Q: The target is a DUF4864 domain-containing protein from Qipengyuania, with this sequence: MTKRYIPLALAFLATPLAAHDQTKELLSEPSAGDYAAAQEAIAPVIDHLEKGDPKAAVDLISSSSKIFASKTNELNVLVSKVRTMYDIYGPVEKCVAIERDHASELRVKFAYLCQHREFLVRWDFTLDHVPERWIVSNFRFSDTY

The starting binder is an antibody Fv: VH: QVQLQESGPGLVKPSETLSLTCTVSGFSISDHVWHWVRQAPGKGLEWLGVIASPDSIKYNTPFTSRLTISVDTSKNQFSLKLSSVTAADTAVYYCARSSSKELEHWGQGTLVTVSS VL: EIVLTQSPDFQSVTPKEKVTITCRASQSVVQLLHWYQQKPDQSPKLLIKHAHDLVSGIPSRFSGSGSGTDFTLTINSLEAEDAATYYCQQGNDQTYTFGQGTKLEIK

Folding the sequences together gives this model.
Amino acid sequence: MTKRYIPLALAFLATPLAAHDQTKELLSEPSAGDYAAAQEAIAPVIDHLEKGDPKAAVDLISSSSKIFASKTNELNVLVSKVRTMYDIYGPVEKCVAIERDHASELRVKFAYLCQHREFLVRWDFTLDHVPERWIVSNFRFSDTY
Amino acid sequence: QVQLQESGPGLVKPSETLSLTCTVSGFSISDHVWHWVRQAPGKGLEWLGVIASPDSIKYNTPFTSRLTISVDTSKNQFSLKLSSVTAADTAVYYCARSSSKELEHWGQGTLVTVSS
Amino acid sequence: EIVLTQSPDFQSVTPKEKVTITCRASQSVVQLLHWYQQKPDQSPKLLIKHAHDLVSGIPSRFSGSGSGTDFTLTINSLEAEDAATYYCQQGNDQTYTFGQGTKLEIK
């Protein structure tokens, strides 16, 4: 053991990470914080559905987004349908988030399952990222889930 | 009570930049929405801005030219920088968290004095 | 921008009396109106969210009411510890506006 040439350890870790970082930047997905911001925009709507106040829930959606300004009659019909659903299935005990998904960093979808006394109702919300905020661009509910 | 903690210099000279950091413990900063609020001595609460991610930031209108809020997920911190301060920026600065548009958790606050 | 105007700015009150504080919004906030209590040298403390939902751990003598533009915080049978400044706050348009505050003192 008179000659110890320790060859340089295998440093095959060249930097393939540069290509990976560029690939990551091309995949436009919402961060956890983006989902949290979008969820905060819908959380008061869910709270009002839990309290049995679908008018307040819909008013929150319509007041935060100009896309519903010309849809007052359609929204009132929707509120009446939700009230009928409360009559059939009873009041909501709680709503739980069951799915989140995205089309890109600019559009996320949440699904909630609202537990009524007599049945479960699914709600779906689509939120769009406009400059500096998330708005509700679409929503629907179904007694099939 | 010890889940949000403001830190930074208590004294800042006029025309310089006020810089504060809020350290969050017990929660992941990326799962929530975070605020800065201030209160000048003897005055009311003033909302400064909100951040959830680098792409989800809103400032109160009077501060848009001077205020920067940022987040560092690796340190579980978010920060405030207010440039070109004057004595009018002397205040207690609070960090806070929201979930359904209410500010449910608050830091203890830190007094920043702007003086020569 | 939504402006919140509280009334009164200041009130001196006797213990055990009923106290009401009002908050008026310059435009509808539906029910996204929240109430805070702040004691000297303390952080604000959330009392009521969404106009009337009492936060867990807050005494039942506190209640809130209203919707749209007109809101009320009520303290039934005031306690000495309720001497504080009270703020309303809205978040209807991703902006977070506070009222100017209402200071309650004990006579």
């Amino acid at each position: 053991m008179t000659k110890r040439y320790i060859p340089l350890a295998l440093a095959f870790l060249a930097t393939p990470l540069a290509a990976h970082d560029q690939t990551k930047e091309l995949l436009s997905e919402p961060s956890a914080g983006d989902y949290a911001a979008a969820q905060e925009a819908i959380a008061p709507v869910i709270d009002h559905l839990e309290k049995g106040d679908p008018k307040a829930a819909v008013d929150l959606i319509s007041s935060s987004s100009k896309i519903f300004a010309s849809k007052t009659n359609e929204l009132n019909v929707l509120v009446s349908k939700v009230r009928t659903m409360y009559d059939i299935y009873g009041p909501v005990e709680k709503c739980v988030a069951i799915e989140r998904d995205h089309a890109s960093e600019l559009r996320v979808k949440f699904a909630y399952l609202c537990q009524h006394r007599e049945f479960l109702v699914r709600w779906d919300f689509t939120l769009d990222h406009v400059p500096e905020r998330w708005i509700v661009s679409n929503f629907r509910f179904s007694d099939t889930y | 009570q010890v889940q949000l903690q403001e830190s930074g210099p208590g004294l800042v000279k006029p025309s310089e930049t006020l810089s504060l950091t809020c350290t969050v413990s017990g929660f992941s900063i990326s799962d929530h929405v975070w605020h800065w609020v201030r209160q000048a001595p003897g005055k009311g609460l003033e909302w400064l801005g909100v951040i959830a991610s680098p792409d989800s930031i809103k400032y109160n209108t009077p501060f848009t030219s001077r205020l920067t809020i940022s987040v560092d997920t690796s340190k579980n911190q978010f920060s405030l920088k207010l440039s070109s301060v004057t004595a009018a920026d002397t205040a207690v600065y609070y960090c806070a968290r929201s979930s359904s548009k209410e500010l449910e958790h608050w830091g203890q606050g830190t007094l920043v004095t702007v003086s020569s | 921008e939504i402006v919140l105007t509280q009334s009164p700015d200041f009130q001196s009150v006797t213990p055990k009396e009923k106290v009401t504080i009002t908050c008026r919004a310059s435009q509808s906030v539906v029910q996204l109106l929240h109430w805070y209590q702040q004691k000297p040298d303390q952080s604000p403390k959330l009392l009521i969210k969404h106009a009337h939902d009492l936060v867990s751990g807050i005494p039942s003598r506190f209640s809130g009411s209203g919707s749209g533009t007109d809101f009320t915080l009520t303290i039934n049978s005031l306690e000495a510890e309720d001497a504080a400044t009270y703020y309303c706050q809205q978040g209807n348009d991703q902006t977070y506006t506070f009222g100017q505050g209402t200071k309650l003192e004990i006579k």

How does it sit on the target?

A: All structures and binding outcomes here are computed predictions, not laboratory measurements. H: and L: mark the binder's heavy and light chains, target residues have no prefix, and numbering is sequential along each chain.

The Fv lies across a mostly helical surface. The first two heavy-chain loops cover G33, D34, A36 and A37, while the third hydrogen-bonds to E40 and D47. The light chain rests against P44, H48 and L60, and L:D53 forms a salt bridge with K51.

Q: The first trial combines H:S53→F and H:S99→E. H:S53 lies against G33 and hydrogen-bonds to D34, and H:S99 has a backbone hydrogen bond with E40. How does the pair affect the binder?

A: It is predicted to underperform the start by far, so the start is kept. No reliable pose emerges. Phenylalanine cannot reproduce the hydroxyl's bond to D34, and glutamate may repel E40, but either change could be responsible.

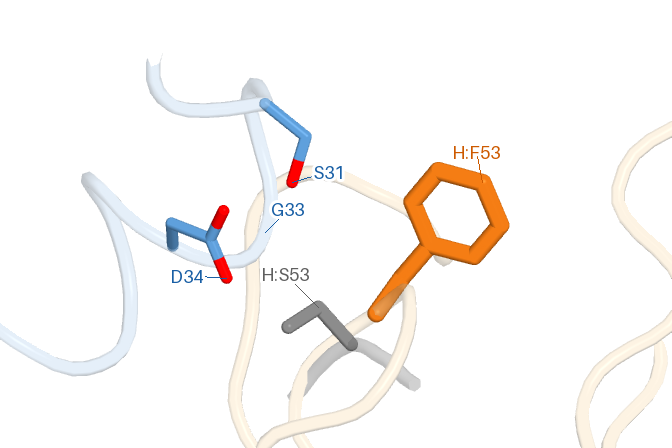
H:S53→F is overlaid on the earlier pose near S31, G33 and D34, with the old side chain gray, the new one orange and target residues blue. In every panel, a dashed line is a polar contact in that particular model; the discussion ignores those that don't recur across predictions.

Q: L:N92 only grazes L60 and S63. Is it correct to say that L:N92→L outperforms the starting design?

A: Yes, it is predicted to, and it becomes the best design so far. The leucine has no consistent target contact, though H:K101 gains a backbone hydrogen bond with E40. A nonpolar side chain may suit the neighbourhood of L60, but the local contacts do not explain the gain.

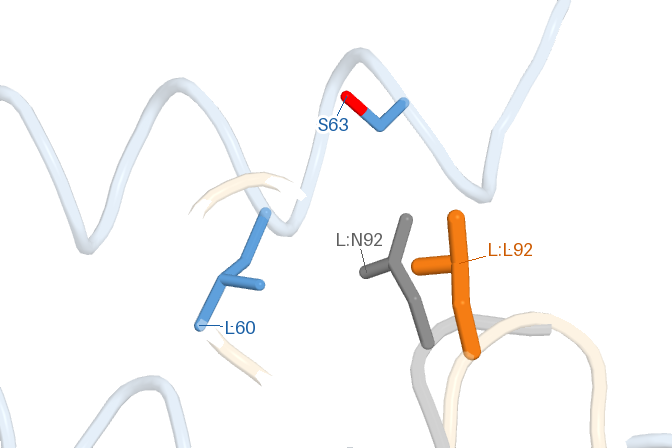
L:N92→L is shown with L60 and S63.

Q: Now H:S53→F comes with H:S100→N, replacing serines that hydrogen-bond to D34 and D47, respectively. Is predicted binding stronger or weaker?

A: Far weaker in the prediction, and neither change is kept. The Fv cannot be placed with confidence. Larger side chains may disrupt these short-range bonds, although this trial cannot separate their effects.

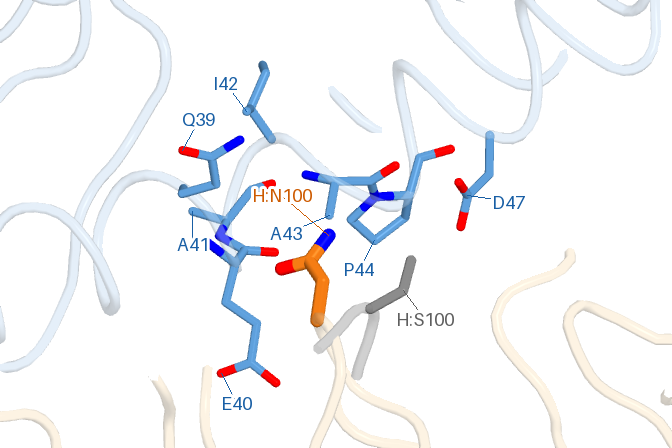
H:S100→N is overlaid on the earlier pose near E40, A43, P44 and D47.

Q: H:S56 also hydrogen-bonds to D34. What would you anticipate from H:S56→G?

A: A decline in predicted binding, so serine stays. Glycine makes no lasting contact, and the H:K101 backbone bond with E40 disappears. H:D55 no longer sits close to the like-charged D34, but that apparently does not compensate. Losing the hydroxyl, and perhaps loosening the loop, is the likely cost.

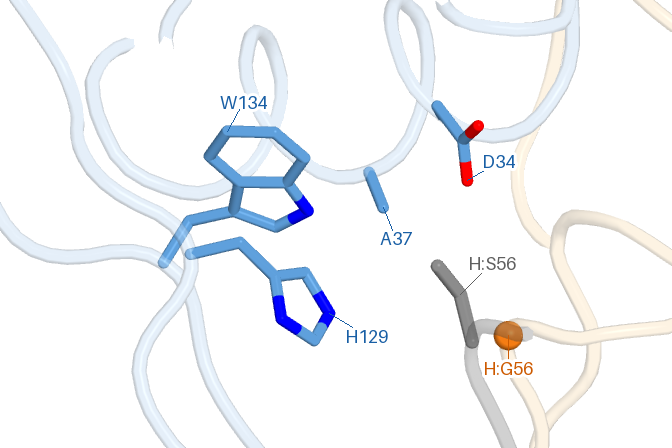
H:S56→G is shown with D34, A37, H129 and W134.

Q: H:S30 shares a backbone-to-backbone hydrogen bond with G33. Where does H:S30→T land relative to the best design so far?

A: About on par in the prediction, and it is not adopted. Threonine just brushes A32, G33 and A36. The backbone bond is no longer seen, which suggests that it contributes little by itself.

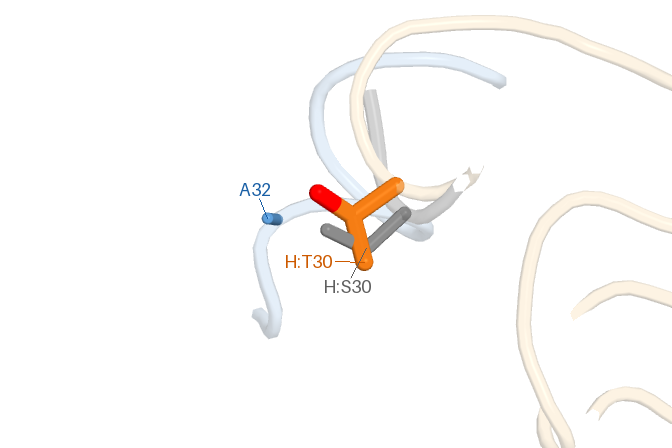
H:S30→T is shown beside A32.

Q: H:S53→K replaces the serine at G33 and D34, and H:S98→H replaces one hydrogen-bonded to E40. What is the verdict on the pair: tighter, looser or the same?

A: Much looser, as modelled, and both are dropped. There is no dependable pose to inspect. Lysine near an aspartate sounds attractive, but one or both replacements may be too large for the space a serine fills.

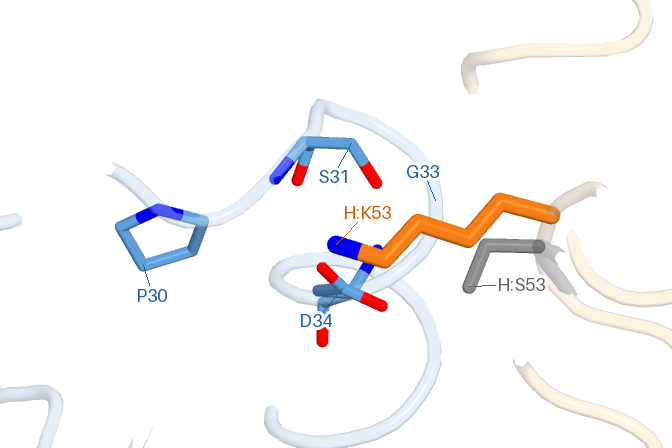
H:S53→K is overlaid on the earlier pose near P30, S31, G33 and D34.

Q: In the best design so far, L:Q31 rests against H48. How does L:Q31→H affect the binder?

A: It is predicted to underperform by a wide margin and is set aside. Histidine still touches H48 and also reaches A56, so the contacts do not explain the drop. Possibly a rigid ring fits less easily here than a flexible glutamine.

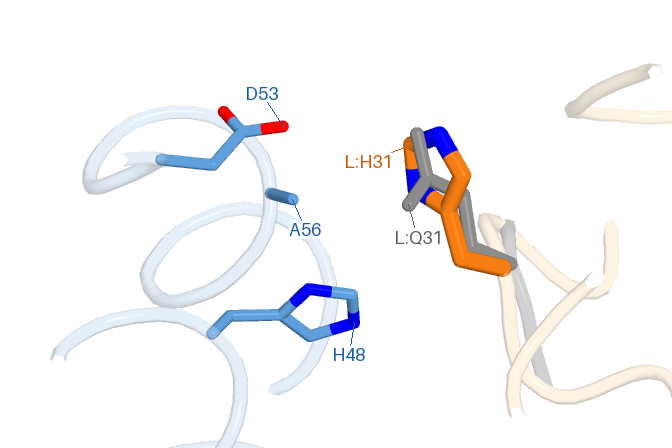
L:Q31→H is shown with target residues H48, D53 and A56.

Q: H:S100→Y replaces a serine hydrogen-bonded to D47. Does it outperform the best design so far?

A: No, it is predicted to do far worse, and serine remains. No convincing pose is found. Tyrosine also has a hydroxyl, but carries it beyond a bulky ring that probably cannot fit against this helix.

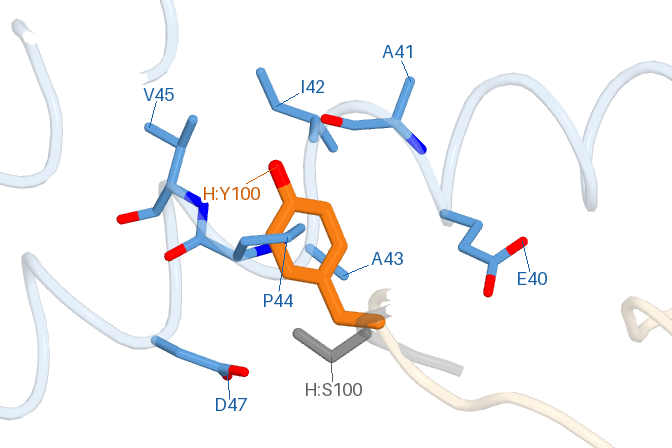
H:S100→Y is overlaid on the earlier pose near E40, A43, P44 and D47.

Q: At that same contact with D47, does H:S100→K make a stronger or weaker binder?

A: Weaker, by the prediction, so it is not kept. Lysine lies along A43 and D47 and forms a salt bridge with D47, while H:S99 picks up a backbone bond with E40. Confining a long, charged side chain and stripping away its water may cost more than the bridge returns.

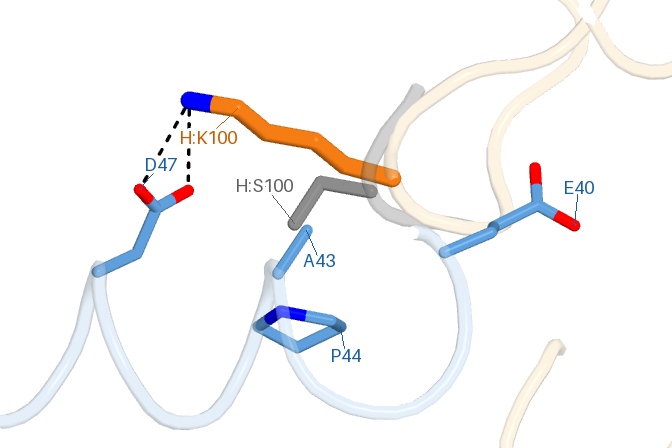
H:S100→K is shown with E40, A43, P44 and D47.

Q: Back at the glutamine resting on H48, what would you anticipate from L:Q31→S?

A: A predicted improvement, and it joins L:N92→L in the best design so far. Serine hydrogen-bonds to H48, where glutamine was only leaning on it. Together with the histidine result, this suggests that the site prefers a small polar group.

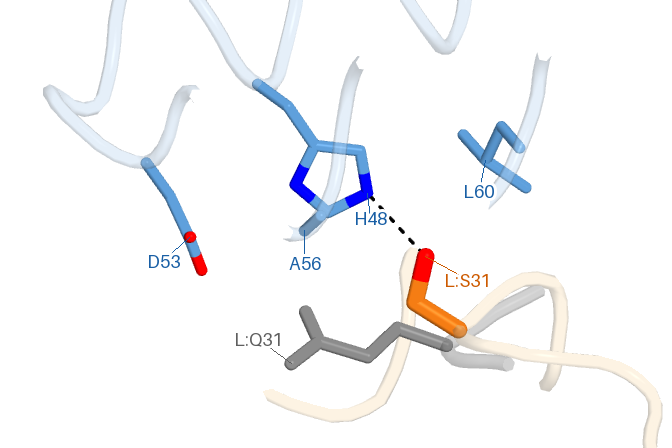
L:Q31→S is shown with target residues H48, D53, A56 and L60.

Q: H:S98 hydrogen-bonds to E40, and H:S99 now only skims E40 and A43. Where does H:S98→L with H:S99→L land?

A: Below the best design so far in the prediction, so both serines stay. H:L98 has no stable contact and H:L99 hardly reaches E40. The light chain gains contacts with A41, S64 and R133, but the H:S56 bond to D34 and a salt bridge from H:K58 to E132 are lost. The leucines may shift the Fv as well as depriving E40 of a polar partner.

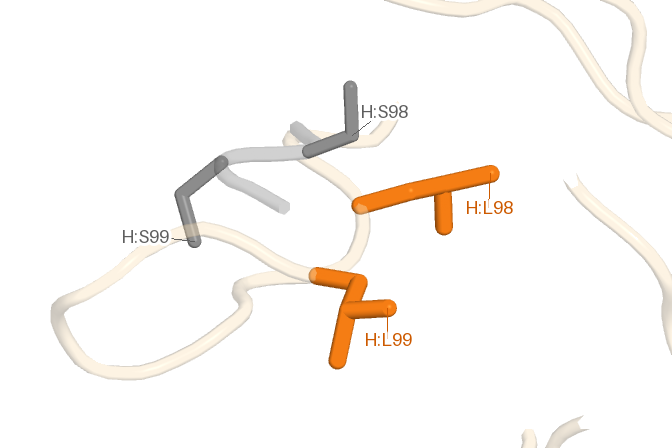
H:S98→L and H:S99→L are shown with the old binder overlaid on the new pose and no target residue near enough to draw.

Q: H:S30→W changes the serine whose backbone bonds to G33. Tighter, looser or the same?

A: Looser, as computed, and it is discarded. Tryptophan leans on A32, and the backbone bond is absent. Threonine also lacks that bond yet holds level, so the ring's bulk is the likelier problem.

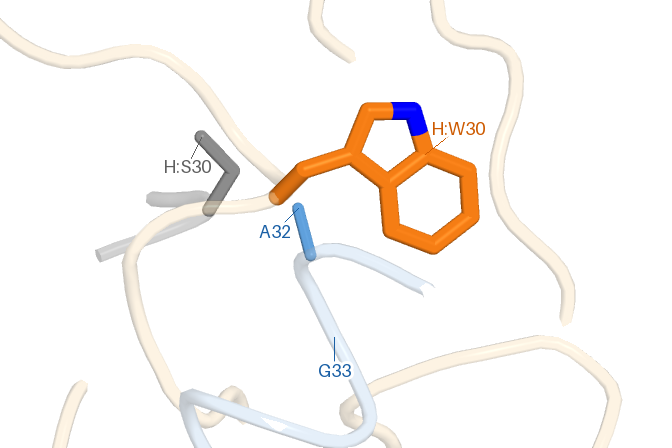
H:S30→W is shown with A32 and G33.

Q: The framework residue L:K49 forms a salt bridge with D47, while L:H50 sits against P44 and D47 and hydrogen-bonds to the latter. How do L:K49→V and L:H50→W together affect the binder?

A: The variant is predicted to underperform badly, and neither change is carried forward. Its pose is too uncertain to read contacts from. Removing polar partners of D47 could explain this, as could crowding by tryptophan.

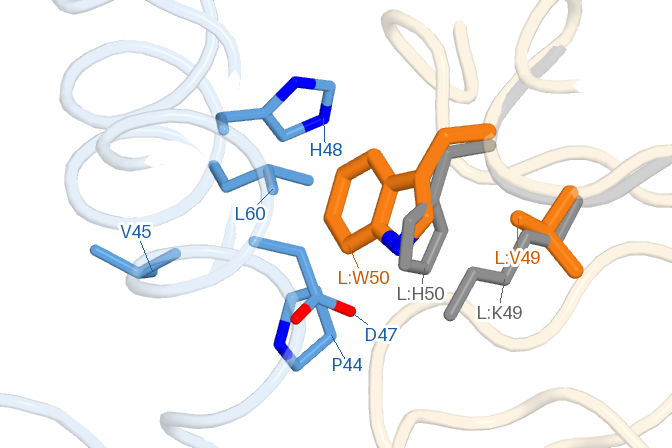
L:K49→V and L:H50→W are overlaid on the earlier pose near P44, D47, H48 and L60.

Q: L:H50→R replaces that histidine at P44 and D47, and L:Q94→L replaces a glutamine lying against R133. Does this pair outperform the best design so far?

A: No, its predicted binding is far worse, and it is dropped. Arginine forms a salt bridge with D47 but leaves P44, and leucine touches E132 and R133. Elsewhere, H:S100 loses its packing against A43, and L:D53 its packing against K51. Arginine may disturb the fit around D47, but the leucine's share is unknown.

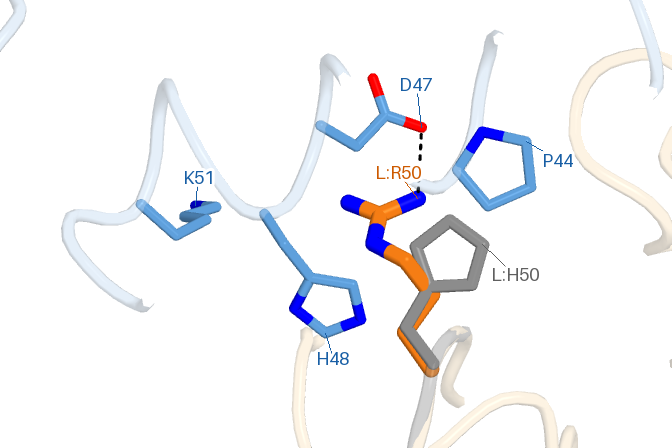
L:H50→R is shown with P44, D47, H48 and K51.

Q: H:H32 makes only glancing contact with A36. Is H:H32→P a stronger or weaker binder?

A: It is expected to be weaker, so histidine stays. Proline touches A36 just as lightly. Although H:K101 gains contact with P44, H:V33 leaves A36, and the bonds from H:S30 to G33 and H:S56 to D34 vanish. Proline's constrained backbone probably reshapes the loop and displaces its neighbours.

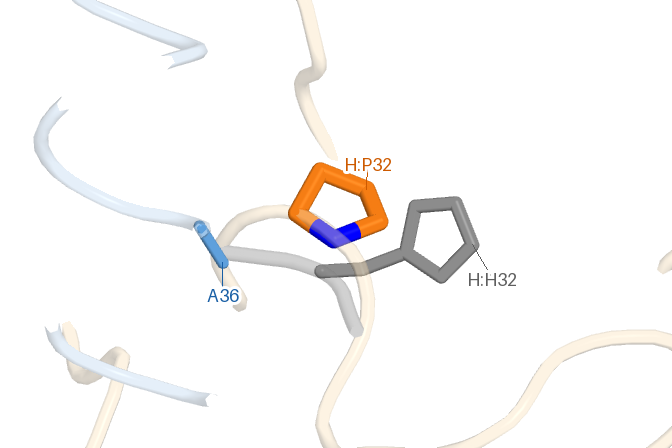
H:H32→P is shown beside A36.

Q: H:D55 sits near the similarly negative D34, and L:H52 by now has no consistent target contact. What would you anticipate from H:D55→F with L:H52→S?

A: An improvement in predicted binding, and both changes are kept. Phenylalanine nestles against D34, E105, L106 and H129, with a backbone hydrogen bond to H129, while L:S52 merely grazes K51. H:S56 gains a bond to W134 and H:K101 reaches P44, though H:K58 loses its salt bridge with E132. Trading charge repulsion for aromatic packing is a plausible reason, but neither change is tested alone.

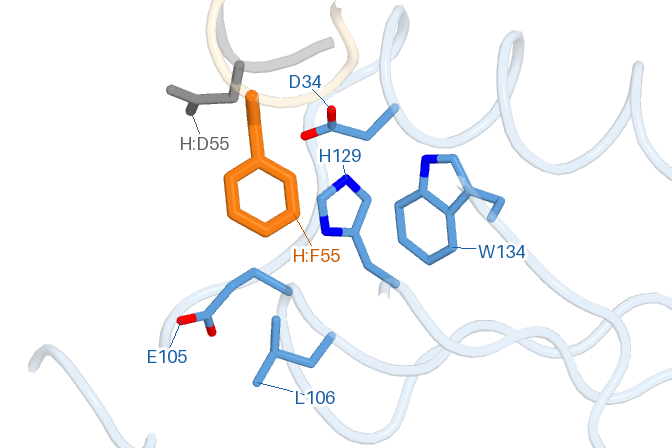
H:D55→F is shown with D34, E105, L106, H129 and W134.

Q: Which design is best overall?

A: The one carrying L:N92→L, L:Q31→S, H:D55→F and L:H52→S. It is predicted to bind far better than the start, with a confidently modelled interface. Its sequence is: VH: QVQLQESGPGLVKPSETLSLTCTVSGFSISDHVWHWVRQAPGKGLEWLGVIASPFSIKYNTPFTSRLTISVDTSKNQFSLKLSSVTAADTAVYYCARSSSKELEHWGQGTLVTVSS VL: EIVLTQSPDFQSVTPKEKVTITCRASQSVVSLLHWYQQKPDQSPKLLIKHASDLVSGIPSRFSGSGSGTDFTLTINSLEAEDAATYYCQQGLDQTYTFGQGTKLEIK

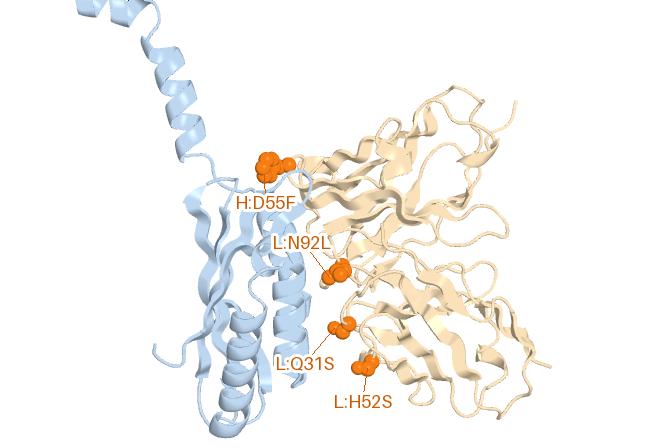
The whole final complex is shown with the target pale blue, the binder pale orange and side chains that differ from the start as orange spheres.

Q: What does this target want from a binder?

A: The predictions favor small hydrogen-bonding side chains along its helical face: H:S53 and H:S56 at D34, H:S98 at E40, H:S100 at D47 and L:S31 at H48. Single changes support this for H:S56, H:S100 and L:S31, while the evidence for H:S53 and H:S98 comes only from pairs. Pairs likewise argue for keeping L:H50 beside P44 and D47.

Around these, the favored design uses nonpolar packing. H:F55 lies by L106 and H129, H:V33 and H:A52 cover A36 and A37, L:V30 and L:L32 meet L60, and L:L92 now touches S63. L:D53 supplies a negative partner for K51.

The predictions disfavor bulky residues at H:30, H:100 and L:31, glycine at H:56, proline at H:32 and probably an acid beside D34. They also caution against adding positive charge simply because the surface is acidic: both variants that introduce a salt bridge to D47 are predicted to bind less well.